Substitutions in a minibinder for a dinitrogenase iron-molybdenum cofactor biosynthesis domain-containing protein

The target, from Thermotogae: MKIAVPVKEKSMNSIPDDRFARAKYFLIYDPETGNEEYIEPDNSVAHGAGPMAVNMLTKKGVDALIAFHLGGNAIQAIEAAGIAFYEAFVGTAKENIDAVLRKRK

The starting binder: NRILREGEREFERLAERRAEEFRRKGGRVTREDIEEYRARRQEIYRKYVRRLEEQLGDAALDPDAPEIVELIRIMIRAYEEVMAVVREVSQ

A model of the two together, with the target as the first chain:
Amino acid sequence: MKIAVPVKEKSMNSIPDDRFARAKYFLIYDPETGNEEYIEPDNSVAHGAGPMAVNMLTKKGVDALIAFHLGGNAIQAIEAAGIAFYEAFVGTAKENIDAVLRKRK
Amino acid sequence: NRILREGEREFERLAERRAEEFRRKGGRVTREDIEEYRARRQEIYRKYVRRLEEQLGDAALDPDAPEIVELIRIMIRAYEEVMAVVREVSQ
Repeated sequence: MKIAVPVKEKSMNSIPDDRFARAKYFLIYDPETGNEEYIEPDNSVAHGAGPMAVNMLTKKGVDALIAFHLGGNAIQAIEAAGIAFYEAFVGTAKENIDAVLRKRK
Repeated sequence: NRILREGEREFERLAERRAEEFRRKGGRVTREDIEEYRARRQEIYRKYVRRLEEQLGDAALDPDAPEIVELIRIMIRAYEEVMAVVREVSQ
């Protein structure tokens, strides 16, 4: 099960990015292996950044997304894609991931 | 933006009270104290995100709507202020 978090630094100690679609990086964490992958989303588009971000997460096999805000119906769209959405809190990406893992137990 | 100003005031009032409390407790600040501050902070956040979404209408469909990004940044700054106190009293 893979968890995505938008982050400003390539580190589990980063606070989540305040932006989703135009985040600096996405951390993709696999708790079974401990693998951390960092991806730079394509921020060159004026429109459709949200759908592009969702598509990228889907291609990476992401099961859960932790972010502060997705907007309107975007939460339902990402869940329809098989990605669970969790509201980020101000803390490290690791703290946010650990909290989600506790809820899923 | 009035909603942002109101939100900033609420985040700052909470931060001021918690910073004062944590200074009094010093090394007795617990994980539960930090988690309670987090819960209150997230309650404020949810209230003001909802109000901004109502104000913005279709503009809130943008996942990175500037007013919502600013609210998040205000929340982060307030958090950092309190956590600086926590680090200070833990030395």

All structures and effects described here come from computational prediction, with outcomes judged at the modelled interface rather than measured.

What happens with R38N and R46V in the binder's second helix, where R38 rests on target F89 and R46 forms a salt bridge with target E87? The pair comes out far behind the starting design in the prediction, with no reliable placement on the target. Both replacements are shorter and uncharged, so lost reach or lost charge pairing could be responsible.

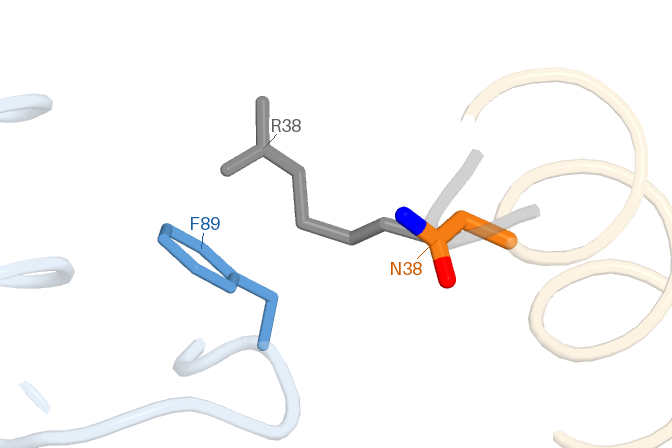
R38N beside target F89, with the old side chain gray, the new one orange and target residues blue. In every panel, a dashed line is a polar contact in that particular model; only those that persist from model to model count as bonds in the text.

How do I72L and M75I fare in the third helix, where I72 contacts target D18 and F68, and M75 contacts target F68 and V90? They are far inferior by the score, and the binding geometry becomes uncertain. Both remain hydrophobic, which suggests that shape matters for at least one of these positions.

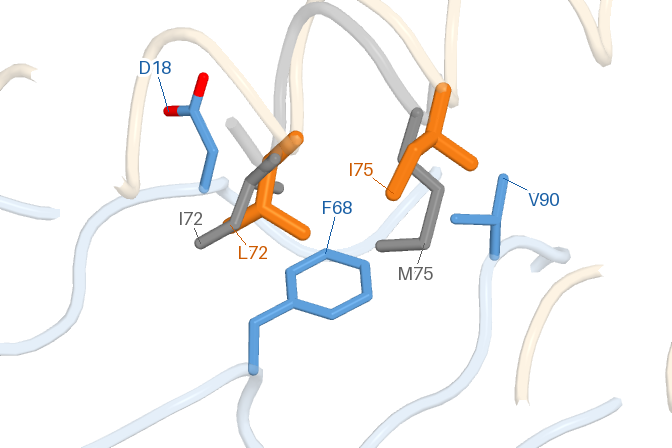
I72L and M75I with target D18, F68 and V90.

What about R38Q with Y45F, given that R38 lies against target F89, while Y45 touches target F68 and E87 and hydrogen bonds to the F68 backbone? This step is predicted to destabilize the complex. Q38 keeps the F89 contact, but F45, lacking a hydroxyl, keeps only its packing against F68. The missing hydrogen bond is a plausible cause, although binder P63 also loses one to target H69.

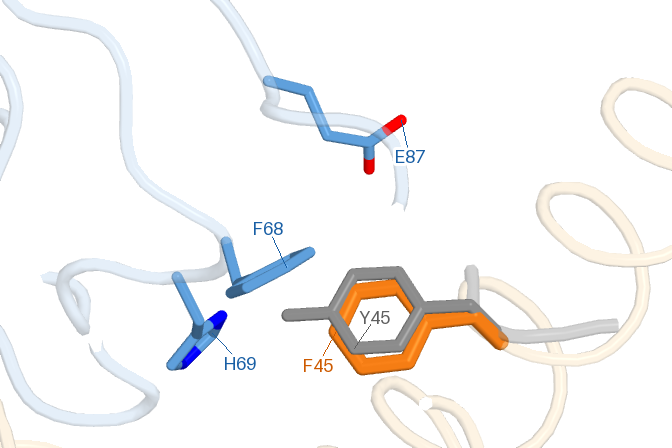
Y45F with target F68, H69 and E87.

Binder loop residue D64 touches target R19 and A21 and hydrogen bonds to the backbone of F20, A21 and R22, while third-helix Y79 meets target V90. What do D64E and Y79H do? The design falls far behind in the prediction and has no dependable bound position. Glutamate may overshoot the backbone groups that aspartate reaches, and histidine offers V90 less nonpolar surface.

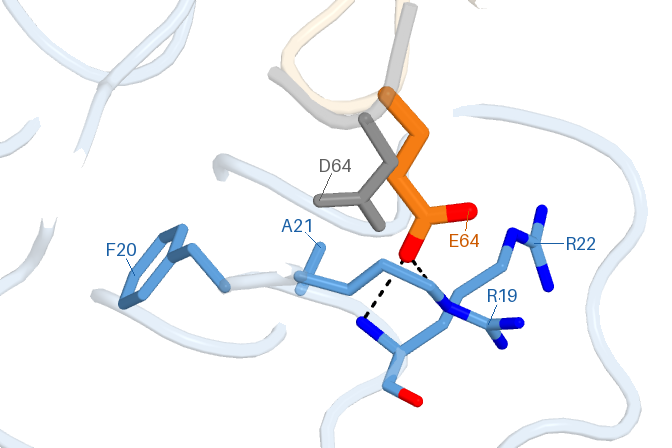
D64E with target R19, F20, A21 and R22.

Binder R46 pairs with target E87, and third-helix R73 pairs with target D18 while sitting near the target's positive K8 and R19. What follows from R46E and R73T? By the score the result is far inferior, with no trustworthy docking. Neither salt bridge can survive, and E46 would probably repel E87.

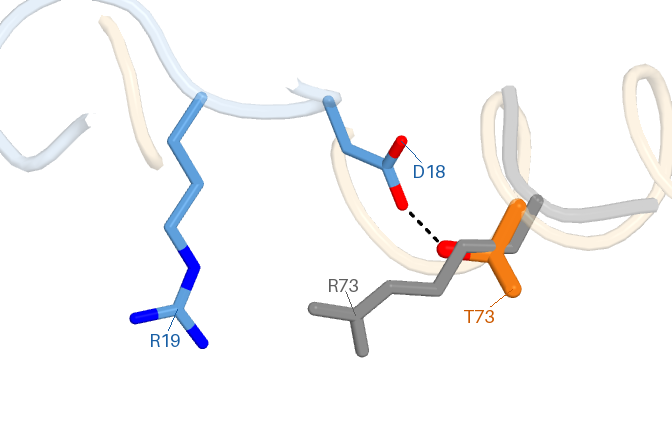
R73T with target D18 and R19.

Second-helix Q42 hydrogen bonds to the target's A88 backbone and leans on F89, while binder M75 covers target F68 and V90. How does Q42N with M75Q compare? It comes out far behind, and the prediction settles on no clear arrangement. A polar amide may suit that hydrophobic patch poorly, though this step cannot separate the two substitutions.

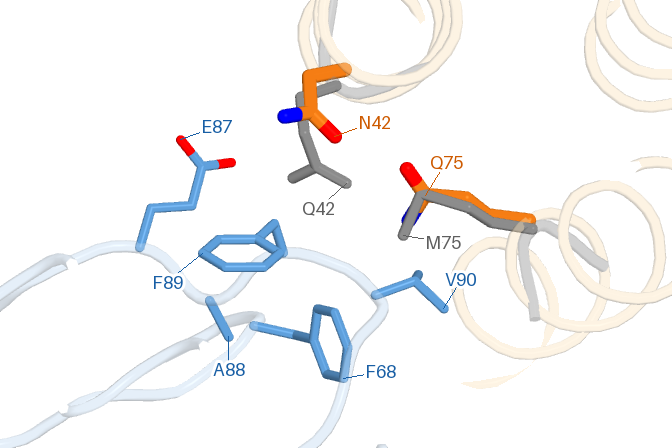
Q42N and M75Q with target F68, E87, A88, F89 and V90.

What results from Y45K and P63A, when Y45 engages target F68 and E87, and loop residue P63 contacts target F20, A21 and L70 and bonds through its backbone to H69? The pair is predicted to stabilize the complex and becomes the current lead. K45 keeps the hydrogen bond to the F68 backbone and adds a salt bridge with E87, a likely source of the gain. A63 instead meets target A49, and binder L61 gains backbone hydrogen bonding to target N73, so the loop may contribute too.

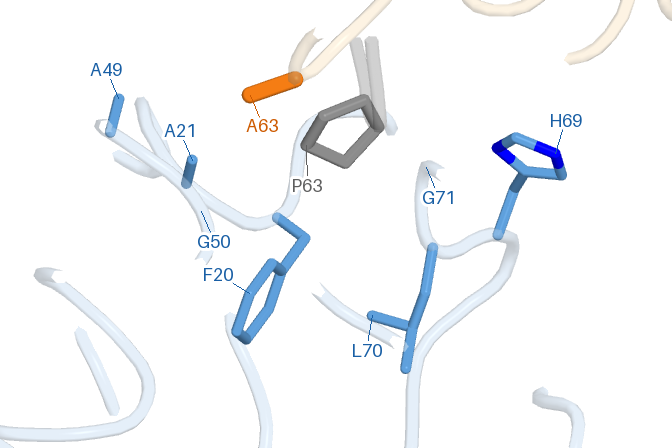
P63A with target F20, A21, A49, G50, H69, L70 and G71.

With binder A63 against target A49 and binder D64 bonded to the target backbone from F20 to R22, what do A63I and D64A bring? They are far inferior to the current lead by the score, leaving the binder's placement unresolved. Alanine cannot make the aspartate's side-chain hydrogen bonds, and isoleucine may crowd the loop.

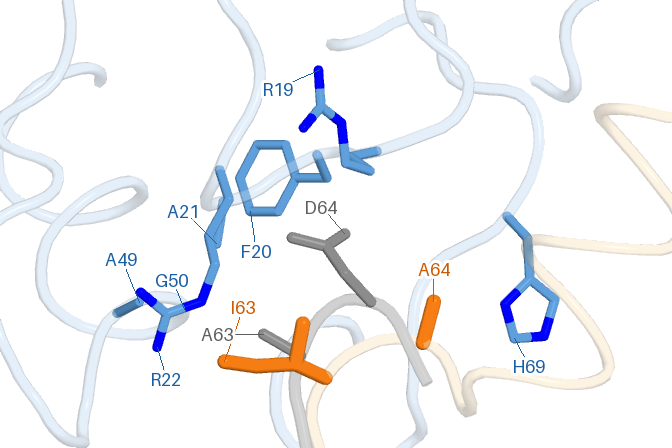
D64A and A63I with target R19, F20, A21, R22, A49, G50 and H69.

How do Q42F and D64Y perform, replacing a glutamine bonded to target E87 and A88 and the aspartate bonded to target F20, A21 and R22? A large destabilization is predicted, and no credible bound arrangement emerges. Bulky rings probably fit poorly where polar groups approach the target backbone closely.

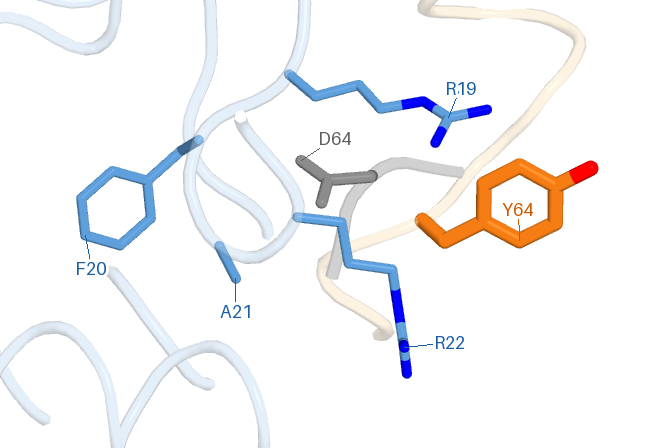
D64Y with target R19, F20, A21 and R22.

What if R38Q, at the contact with target F89, accompanies A65P, at a loop position with no consistent target contact? This design comes out ahead in the prediction, and both substitutions join the current lead. Q38 still rests on F89, while P65 meets target H69 and may stiffen the loop. R38Q thus appears in both a loss and a gain, which casts more suspicion on its earlier partner, Y45F.

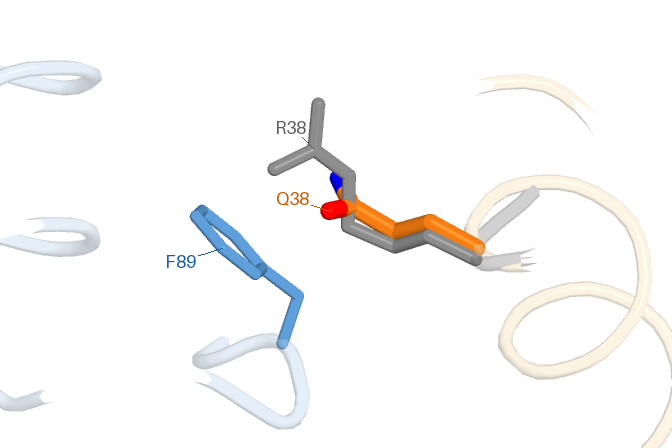
R38Q beside target F89.

Loop residue D62 only grazes target G71 and N73, whereas binder R73 has its salt bridge with target D18. What is the effect of D62E and R73G? The score is essentially level, so the current lead stays. E62 reaches target H47 and hydrogen bonds to the G48 backbone, while G73 hardly meets D18. The changes may cancel, or R73 may be worth little because of the positive charges around it.

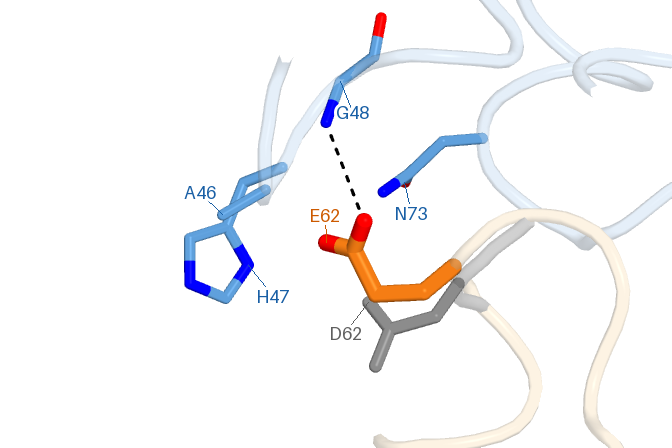
D62E with target A46, H47, G48 and N73.

And D62E with E80L, where D62 skims target G71 and N73 and third-helix E80 skims target I15? The prediction shows no real change, and neither is kept. This time E62 makes only glancing contacts, so its bond to target G48 seems unreliable. L80 remains at the fringe of I15, probably too distant for its hydrophobicity to count.

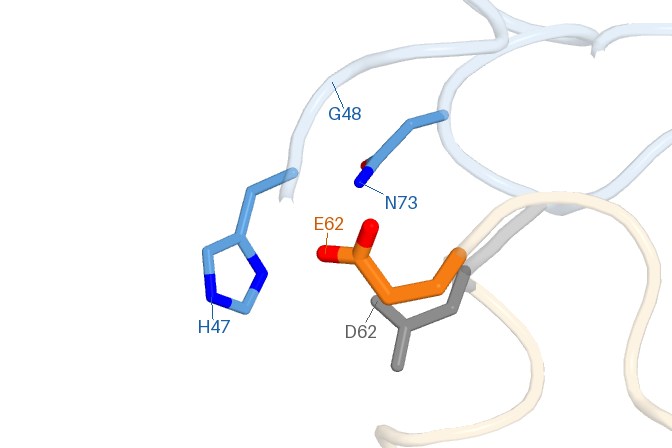
D62E with target H47, G48 and N73.

Binder K45 links target F68 and E87, and loop residue L61 lies on target G72, with backbone hydrogen bonds to G72 and N73. Where do K45E and L61S leave the design? They put it far behind in the prediction. E45 brings a negative charge close to E87, S61 only brushes the target, and binder Q42 loses target A88 and F89. Charge repulsion and a loosened loop are both reasonable explanations.

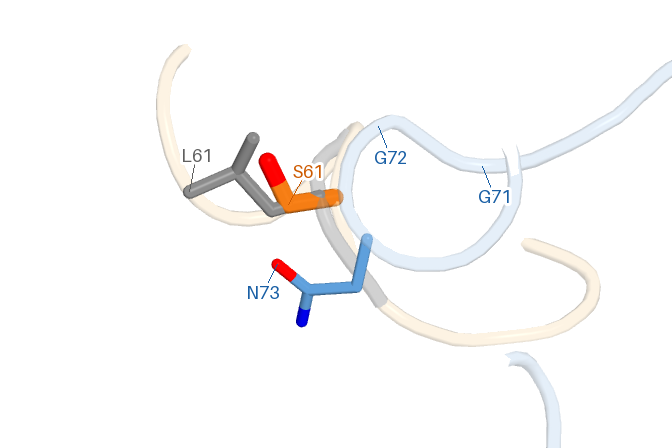
L61S with target G71, G72 and N73.

Second-helix R41 hydrogen bonds to the target's V90 backbone, and Q42 engages target A88 and F89. What comes of R41Q and Q42N? The pair is superior by the score and is carried into the current lead. Q41 scarcely reaches V90, but binder Q38 takes over that hydrogen bond. N42 keeps the A88 bond and, along with binder K45, nestles against target E87, so the shorter side chains may let the helix seat better. The earlier loss with Q42N now points toward M75Q, although the background differs.

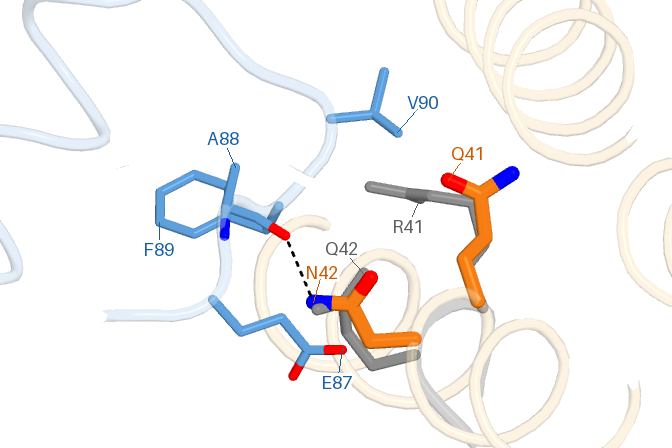
Q42N and R41Q with target E87, A88, F89 and V90.

How do A63Y and Y79I turn out, when binder A63 lightly touches target A21, A49 and G50, and binder Y79 contacts target I15 and V90? They are predicted to destabilize the complex greatly. Y63 merely grazes A21, and I79 keeps V90 but misses I15. Binder Q38, K45 and L61 also lose packing contacts, suggesting that the whole binder shifts.

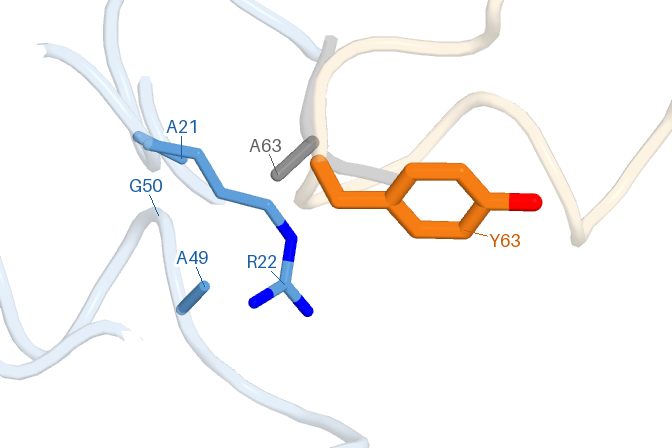
A63Y with target A21, R22, A49 and G50.

What about Q41K and K45V, with binder Q41 at the edge of target V90 and binder K45 bonded to target F68 and E87? By the score, this step is far inferior. K41 stays marginal, V45 has no lasting contact, and binder N42 and R46 lose their packing against E87. The likely cause is that valine lacks lysine's reach, charge and hydrogen-bond donor.

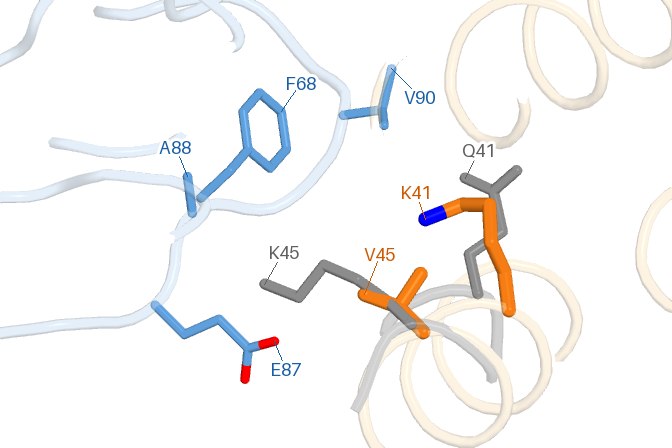
K45V and Q41K with target F68, E87, A88 and V90.

Second-helix E35 just reaches target R102, and third-helix I76 contacts target I15, F68 and V90. What do E35Q and I76V change? The prediction is about even, and the current lead is retained. Q35 makes no steady contact and V76 keeps only V90, so the contacts do not explain why the design holds level.

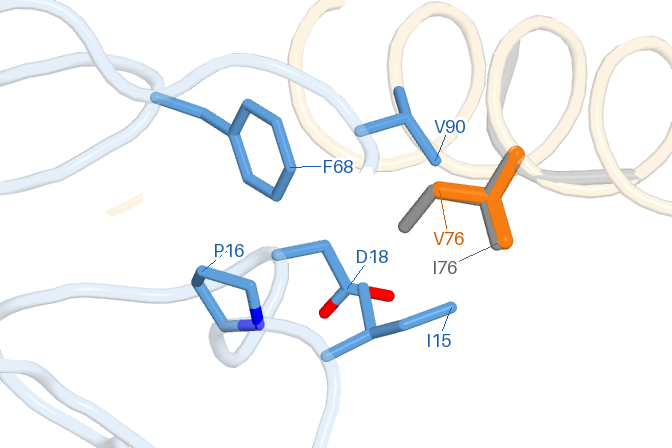
I76V with target I15, P16, D18, F68 and V90.

The best design carries R38Q, R41Q, Q42N, Y45K, P63A and A65P. It comes out far ahead of the start in the prediction, with a confidently modelled interface.

Its sequence: NRILREGEREFERLAERRAEEFRRKGGRVTREDIEEYQARQNEIKRKYVRRLEEQLGDAALDADPPEIVELIRIMIRAYEEVMAVVREVSQ

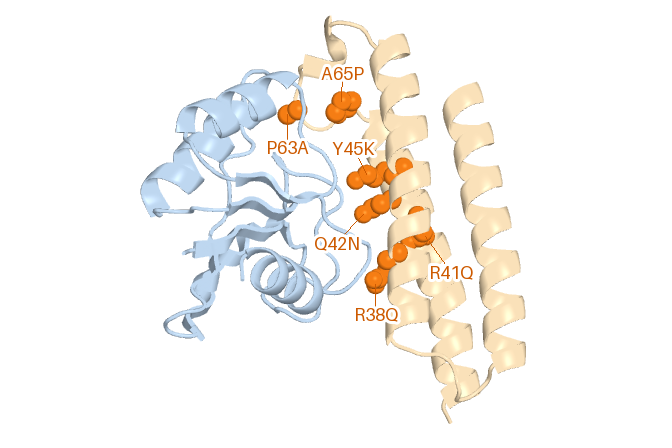
The final complex, with the target pale blue, the binder pale orange and side chains that differ from the start as orange spheres.

Along the target's stretch from E87 to V90, the predictions favor amides at binder positions 38 and 42 to bond with the backbone, and long positive side chains at 45 and 46 to pair with E87. In the binder loop, they favor keeping L61 against target G72, a small residue at 63, and D64 at the target backbone from F20 to R22, with proline at 65 a possible help. The target's hydrophobic I15, F68 and V90 are best served by retaining binder I72, M75 and Y79, while 76 appears to tolerate valine.

The predictions argue against acidic residues facing E87, bulk at 63, replacing D64, and polar or reshaped side chains at 75. Because substitutions were always tested in pairs, these preferences for individual positions remain inferences.